# Antibody variants against a uS10 domain-containing protein

The target is the small ribosomal subunit protein uS10 domain-containing protein from Apansporoblastina.

Target sequence: MSTVVDKKEEIPTIDLGEVRNITITLSGTDRKIMNKFSKEFYDFIQKFDPSAKEPVILPTAEAVFTTRKSPCGNGTATFSKHTLRVFQRKFDLTAHDKNITRVAEFLKNSTIDAQLKVNF

Starting Fv, numbered sequentially along its heavy (H:) and light (L:) chains: VH: EVQLQQSGAELVRAGSSVKMSCKASGYTFTKYFMNWVKQRPGQGLEWIGYIYPGNGNTKYNEKFKGKTTLTVDKSSSTAYMQLRSLTSEDSAVYFCARSYGPYIAGMLLYWGQGTTLTVSS VL: DISMTQGTSSLSARLGDRVTISCRASQDIRDDLNWYQQKPDGTVSLLIYYASHLKSGVPSRFSGSGSGTDYSLTISTLEQEDIATYFCQQDYSLSTTFGGGTKLEIK

Co-folded model of the target and the binder:
Amino acid sequence: MSTVVDKKEEIPTIDLGEVRNITITLSGTDRKIMNKFSKEFYDFIQKFDPSAKEPVILPTAEAVFTTRKSPCGNGTATFSKHTLRVFQRKFDLTAHDKNITRVAEFLKNSTIDAQLKVNF
Amino acid sequence: EVQLQQSGAELVRAGSSVKMSCKASGYTFTKYFMNWVKQRPGQGLEWIGYIYPGNGNTKYNEKFKGKTTLTVDKSSSTAYMQLRSLTSEDSAVYFCARSYGPYIAGMLLYWGQGTTLTVSS
Amino acid sequence: DISMTQGTSSLSARLGDRVTISCRASQDIRDDLNWYQQKPDGTVSLLIYYASHLKSGVPSRFSGSGSGTDYSLTISTLEQEDIATYFCQQDYSLSTTFGGGTKLEIK
Repeated sequence: MSTVVDKKEEIPTIDLGEVRNITITLSGTDRKIMNKFSKEFYDFIQKFDPSAKEPVILPTAEAVFTTRKSPCGNGTATFSKHTLRVFQRKFDLTAHDKNITRVAEFLKNSTIDAQLKVNF
Repeated sequence: EVQLQQSGAELVRAGSSVKMSCKASGYTFTKYFMNWVKQRPGQGLEWIGYIYPGNGNTKYNEKFKGKTTLTVDKSSSTAYMQLRSLTSEDSAVYFCARSYGPYIAGMLLYWGQGTTLTVSS
Repeated sequence: DISMTQGTSSLSARLGDRVTISCRASQDIRDDLNWYQQKPDGTVSLLIYYASHLKSGVPSRFSGSGSGTDYSLTISTLEQEDIATYFCQQDYSLSTTFGGGTKLEIK
């Protein structure tokens, strides 16, 4: 039995491609830049998916590197400890293929690394 | 058939407020953006803002922030626009217009017939 | 805000003429440009989306072209029912804007 489907209500044919669920993960090393860009990006994607949830703040990835400091001249090596922090934000949204292209262009114009994954 | 039926013409005094309506039928009201557009006599179209009825999220043209409030009543499938502190500059025809699809905000497929607002001094 | 300029506010042409209406954006809008027709009775309808895609049911004499900042609407053979005002609209930014409109009249 078909649910009563208003065929006249069906979205008129528009060649935007299929609607897909996508996940975007932003990564960056500057917390202030990440926060500002995440807000701007969130505002942007609501144009395509108004039900998009606020981004998930992922645990900060840390990598600790030790490098040799400049020798002090007494023959004993000293080391500097460096911590690289990678701030990450995950966005989930639903959009047409054409609008996914717009999202990719928005991300391309930033200094933030972005990974886009299409979900099944 | 998709229809947007707007409330009737309004004649109001300067300084007051008005609230006009746009009743939607023929589609799932909560799945599409509802936009509002202003047209002064003999002038072009000016976008006011949109509301997404599913969650109430709004976006306003900066010119209309403070002047305009967009709301919806999901149970009656009706969108509302309130204009406050009316002046002669607010005399215009106001349209509601529904987005083309669920994931497209500003491509305006279905338009209401318009509501004429006349503000008297 | 992205401003949209239609270079001609009024245009007169004869039946059967080829008519072109121009629209210019203040910045690149990546083909996020729609065209609307407003009939003399005030009825507004969508004609063209994404610069060049004809909405279903719109006569094939209408076409859209352009890219970047410069866009055009063309009516290949003007008919009486085409008396209307034509508006372009950018939907690239969060805040959409319309051009000033071009009123098309028949001589």

Every structure and every effect on binding described here is computed, not measured.

## 1. Variant H:F33N + L:S95T

H:F33N + L:S95T ranks better than the starting design and becomes the running best. In CDR-H1, the smaller H:N33 still rests against target P50, while L:T95, like the serine before it, makes no lasting contact. Elsewhere, H:Y52 picks up target S51 and H:Y103 leaves target F48. This exchange does not clearly explain the gain.

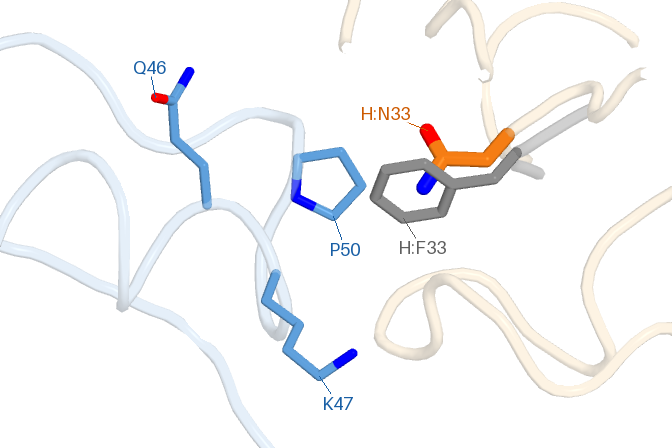
H:F33N beside target Q46, K47 and P50, with the old side chain gray, the new one orange and target residues blue. These views use one predicted model apiece and draw its polar contacts as dashes; the text goes by what most predictions agree on, which may be fewer bonds.

## 2. Variant H:R98H + L:D91Y

H:R98H + L:D91Y is expected to be a far weaker binder than the running best, and the complex cannot be modelled reliably. In CDR-L3, L:D91 holds target K47 through a backbone hydrogen bond and a salt bridge, and tyrosine cannot supply that charge. H:R98 has no regular partner on the target, but replacing it could also disturb CDR-H3.

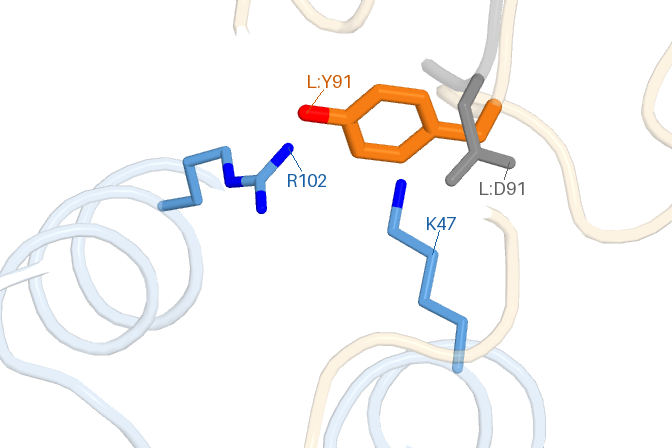
L:D91Y with target K47 and R102.

## 3. Variant H:Y100Q + L:L94G

H:Y100Q + L:L94G ranks far worse, again without a trustworthy binding geometry. Glutamine removes the CDR-H3 ring that lies against target P12 and I14 and hydrogen-bonds to the T13 backbone. L:L94 only grazes target D43, F44 and K47, though glycine might loosen its loop. Either replacement could be responsible.

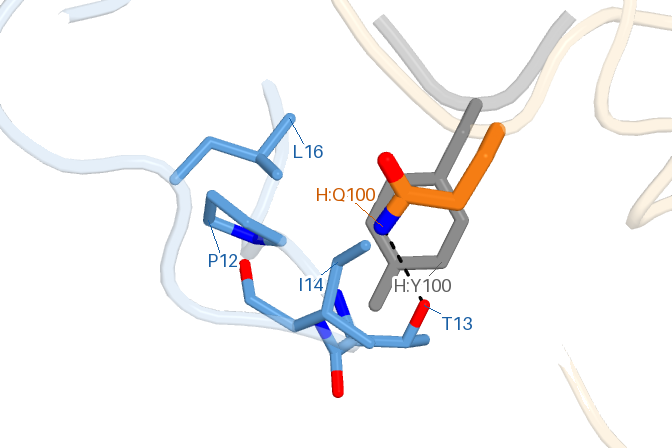
H:Y100Q with target P12, T13, I14 and L16.

## 4. Variant H:N57K + L:R30D + L:L94R

Predicted binding is essentially unchanged by H:N57K + L:R30D + L:L94R, so the running best stands. L:R94 turns a glancing contact into packing and a salt bridge with target D43. The charge reversal at L:30 trades a bridge to target E105 for one to K98, and H:57 stays marginal. Gains and costs may cancel.

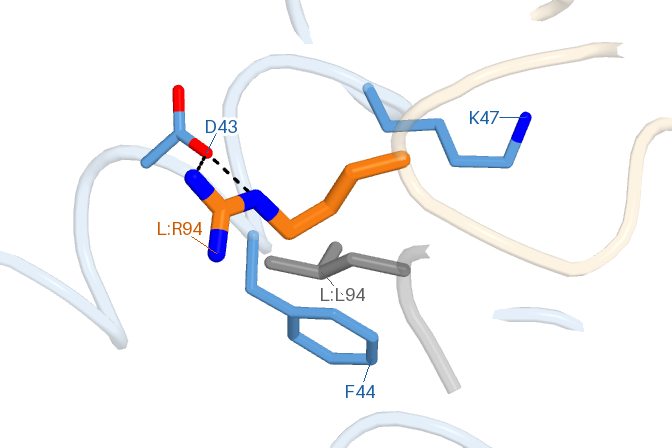
L:L94R with target D43, F44 and K47.

## 5. Variant H:Y100I + L:L94K

H:Y100I + L:L94K ranks about level with the running best and is not kept. Isoleucine retains target P12 but gives up T13 and I14, while L:K94 and H:K59 both gain bridges to target D43. Tyrosine at H:100 is therefore replaceable here, perhaps because a hydrophobic side chain preserves some packing or because the new charge pairs compensate.

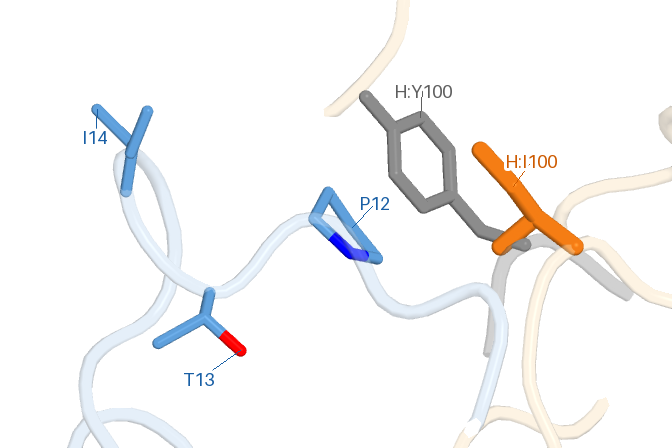
H:Y100I with target P12, T13 and I14.

## 6. Variant H:P102L + H:L109P

With H:P102L + H:L109P, the antibody is predicted to bind far more weakly. It shifts on the target, and H:102 exchanges packing against target I11 for a faint touch on F48, D49 and P50. H:109 loses target P12, and proline there may also distort the base of CDR-H3. The two effects cannot be separated.

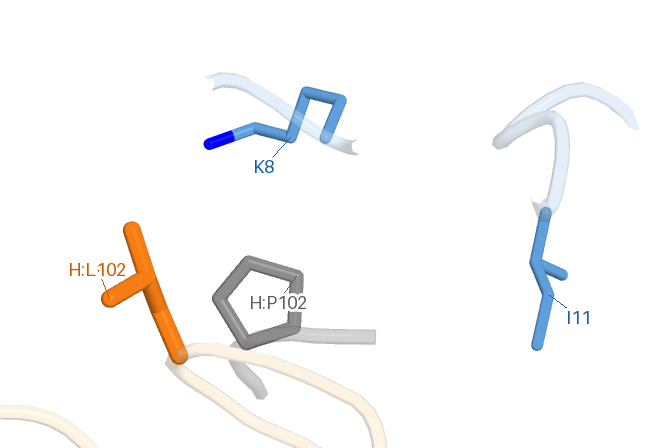
H:P102L with target K8 and I11.

## 7. Variant H:N33V + H:A105P + L:T96D

H:N33V + H:A105P + L:T96D is expected to be a stronger binder and takes over as the running best. H:V33 keeps target P50, and H:P105 extends the alanine's contact with target K47 to F48 and P50, offering nonpolar surface to both rings. L:96, previously uninvolved, now forms a salt bridge with target K47.

The antibody also repositions. CDR-H2 gains packing against target P50 and hydrogen bonds to the P50 and S51 backbone, while H:Y100 leaves target I14 and H:P102 leaves I11. Any of the replacements could contribute to the improvement.

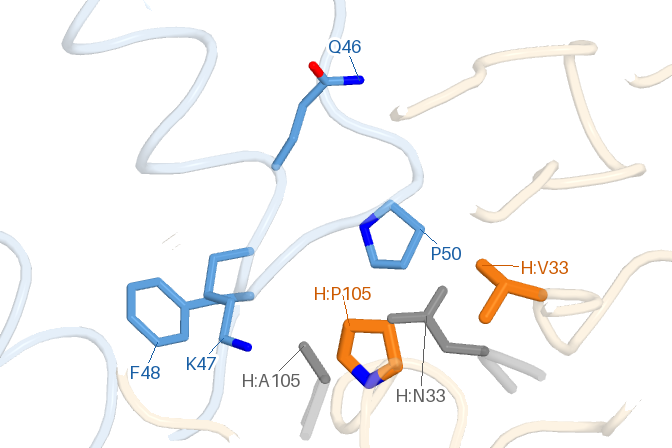
H:A105P and H:N33V with target Q46, K47, F48 and P50.

## 8. Variant H:Y32D + H:Y103F + L:S56G

H:Y32D + H:Y103F + L:S56G ranks far worse than the new running best. H:32 loses its hydrogen bond and packing with target E9, which an aspartate may repel. Without the hydroxyl, H:F103 keeps target V19 but exchanges D49 and T94 for H96. L:56 also loses a backbone hydrogen bond to target E10, so the damage may be spread across several sites.

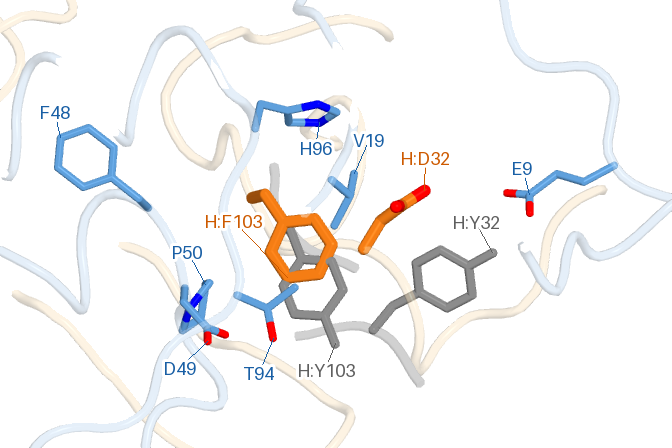
H:Y103F and H:Y32D with target E9, V19, D49, T94 and H96.

## 9. Variant H:Y50S + H:Y52W + L:D91Y

Much weaker binding is predicted for H:Y50S + H:Y52W + L:D91Y. The short H:S50 gives up the tyrosine's hydrogen bond to the target Q46 backbone and its packing against P50. H:W52 keeps target P50 but loses S51. L:Y91 preserves the backbone bond to target K47 without the salt bridge. Both variants carrying L:D91Y fare badly, which suggests the charge matters, although neither isolates it.

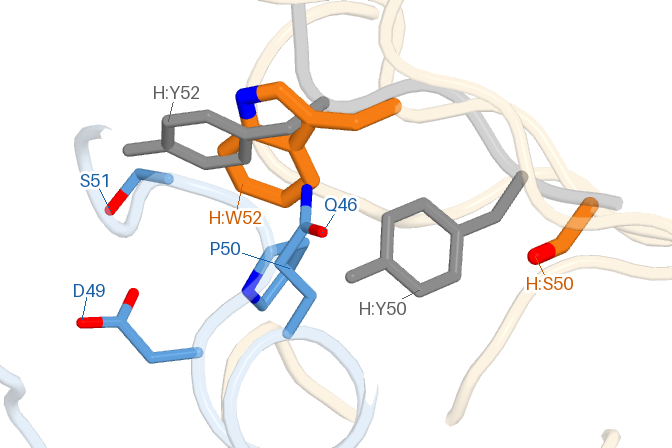
H:Y52W and H:Y50S with target Q46, D49, P50 and S51.

## 10. Variant H:G26A + H:I104L

H:G26A + H:I104L is predicted to bind about as tightly as the running best and is not carried forward. H:L104 adds target P12 and H96 to the isoleucine's contact with L16, and H:A26 newly brushes target V5. Meanwhile H:P105 loses target F48. The patch around target L16 seems to accept either aliphatic shape.

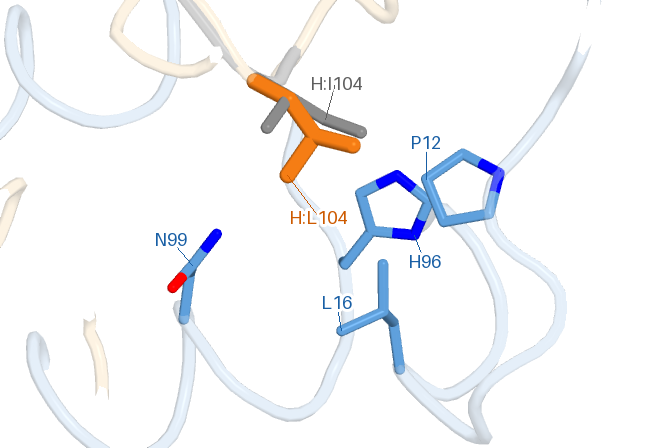
H:I104L with target P12, L16, H96 and N99.

## 11. Variant H:P102L + L:S93G

H:P102L + L:S93G is predicted to bind more tightly and becomes the running best. Leucine settles against target P50, which the proline only skims, and L:G93 keeps the backbone hydrogen bond to target K47, which needs no side chain. H:K59 gains packing with target K47, while H:Y32 releases target E9.

H:P102L also appears in variant 6. The opposite outcome may reflect the absence of H:L109P, the addition of L:S93G, or the repositioning in variant 7.

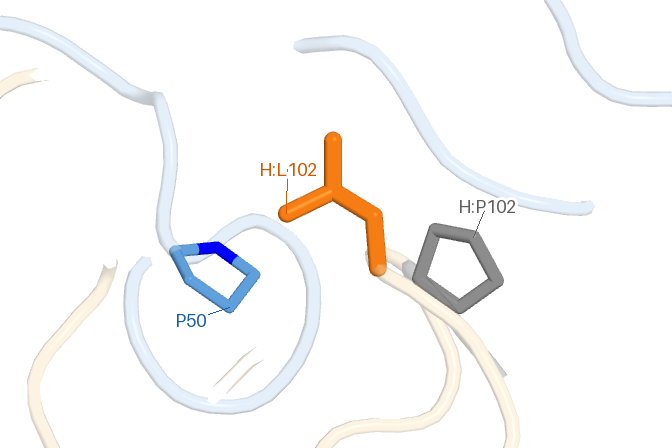
H:P102L with target P50.

## 12. Variant L:Y50F + L:G93L

L:Y50F + L:G93L ranks worse. L:F50 lies against target D15 and L16, where the tyrosine only grazes L16 and K98, and L:L93 reaches target F44 and F48. However, both L:93 and L:D91 lose their backbone hydrogen bonds to target K47. The added packing apparently does not make up for that looser hold on the lysine.

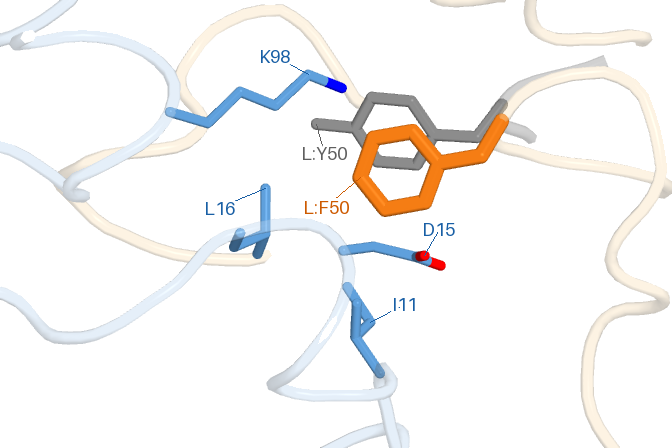
L:Y50F with target I11, D15, L16 and K98.

## 13. Variant H:L109K + L:H53K

H:L109K + L:H53K ranks about the same, leaving the running best in place. H:K109 converts packing against target E9 into a salt bridge, and L:K53 replaces a hydrogen bond to target D15 with packing and a bridge. H:I104 loses target L16. Surface ion pairs often barely repay the cost of shedding water, which may apply here.

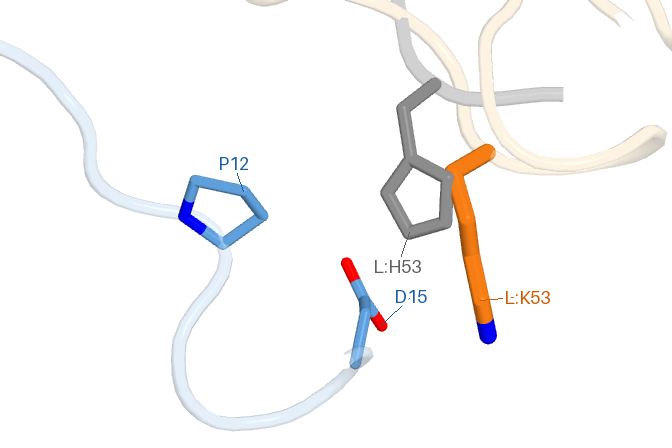
L:H53K with target P12 and D15.

## 14. Variant H:Y103N + L:Y92D

A weaker binder is expected from H:Y103N + L:Y92D. H:N103 stays against target T94 and hydrogen-bonds to its backbone, but no longer reaches V19 or D49. L:D92 keeps the backbone bond to target R102 and swaps packing for a salt bridge. The new polar contacts seem a poor substitute for one or both aromatic rings.

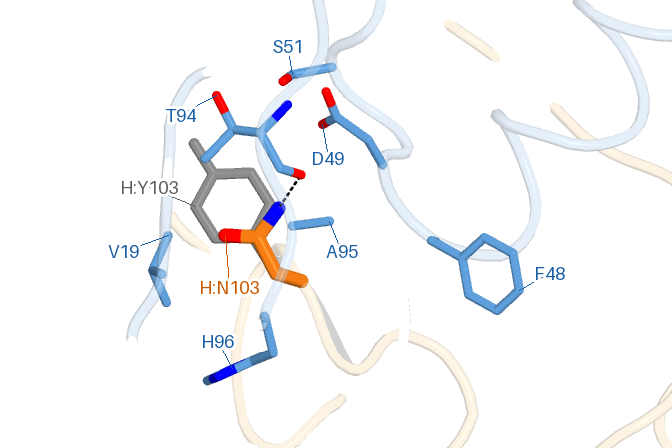
H:Y103N with target V19, D49, T94 and H96.

## 15. Variant H:N57D + L:Y50A

H:N57D + L:Y50A is predicted to bind more weakly. H:N57 hydrogen-bonds to the backbone of target P50 and A52, and aspartate, lacking the amide donor, loses both bonds. Neighbouring H:N55 and H:T58 lose theirs to target S51 and Q46. L:A50 trades slight contact with target L16 and K98 for packing against I14. The disrupted CDR-H2 network is a plausible cause, though it is not tested alone.

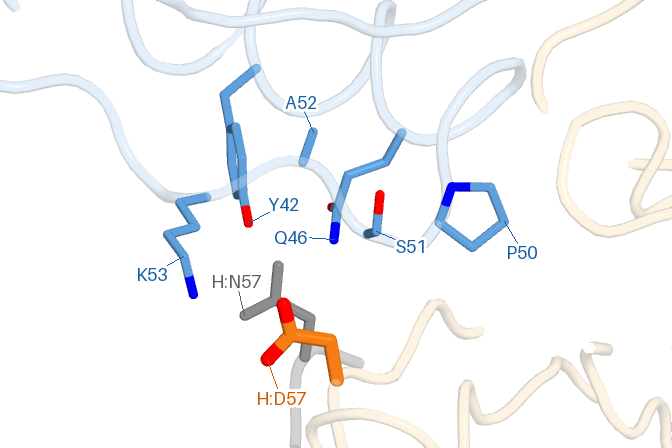
H:N57D with target Y42, Q46, P50, S51 and A52.

## 16. Variant H:K59T + L:D96K

H:K59T + L:D96K ranks far worse. H:K59 forms a salt bridge with target D43, hydrogen-bonds to its backbone and lies along Q46 and K47, whereas threonine scarcely reaches Q46. L:K96 puts a positive charge beside target K47 in place of a salt bridge. Lost attraction and new repulsion probably both count.

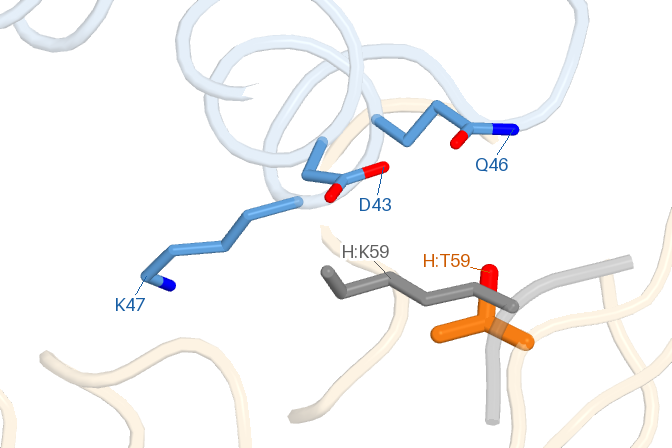
H:K59T with target D43, Q46 and K47.

## The final design

Variant 11 is the overall best and is predicted to bind far more tightly than the starting design. It accumulates the changes from variants 1, 7 and 11, which amount to H:F33V + H:P102L + H:A105P + L:S93G + L:S95T + L:T96D. Its interface is modelled with confidence.

Final sequence: VH: EVQLQQSGAELVRAGSSVKMSCKASGYTFTKYVMNWVKQRPGQGLEWIGYIYPGNGNTKYNEKFKGKTTLTVDKSSSTAYMQLRSLTSEDSAVYFCARSYGLYIPGMLLYWGQGTTLTVSS VL: DISMTQGTSSLSARLGDRVTISCRASQDIRDDLNWYQQKPDGTVSLLIYYASHLKSGVPSRFSGSGSGTDYSLTISTLEQEDIATYFCQQDYGLTDTFGGGTKLEIK

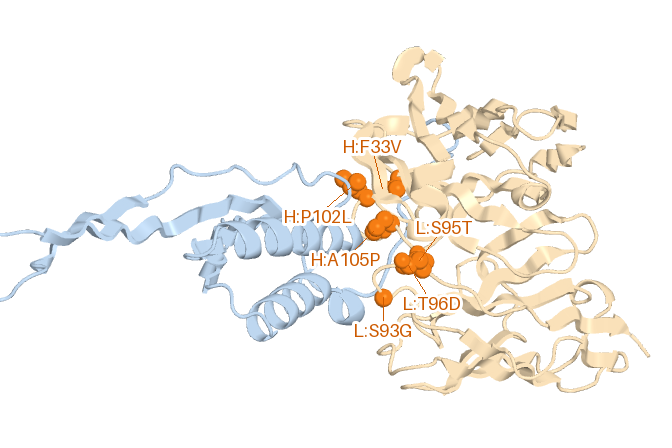
The final complex, with the target pale blue, the binder pale orange and side chains that differ from the start as orange spheres.

## What this target wants from a binder

The predictions favor an interface centred on target K47 and P50, although preferences at single positions are inferences because every variant combines replacements. Target K47 is best met by aspartates at L:91 and L:96 and by the CDR-L3 backbone, with a small residue at L:93. Target P50 suits a largely nonpolar surround of H:V33, H:L102, H:P105, H:Y50 and H:Y52.

Around this core, the models favor asparagines at H:55 and H:57 for the target backbone, and a long, positive side chain at H:59 for target D43. They also favor tyrosine at H:103 across target V19, D49 and T94, an aromatic ring at L:92 against target R102, and isoleucine or leucine at H:104 beside target L16.

They argue against a positive charge at L:96, a bulky residue at L:93, acids at H:32 or H:57, proline at H:109, and shrinking H:Y50 or H:Y103. Extra salt bridges to target E9, D15 or D43 bring no net predicted gain in the combinations tried, and added packing is not favored when it comes with a looser hold on target K47.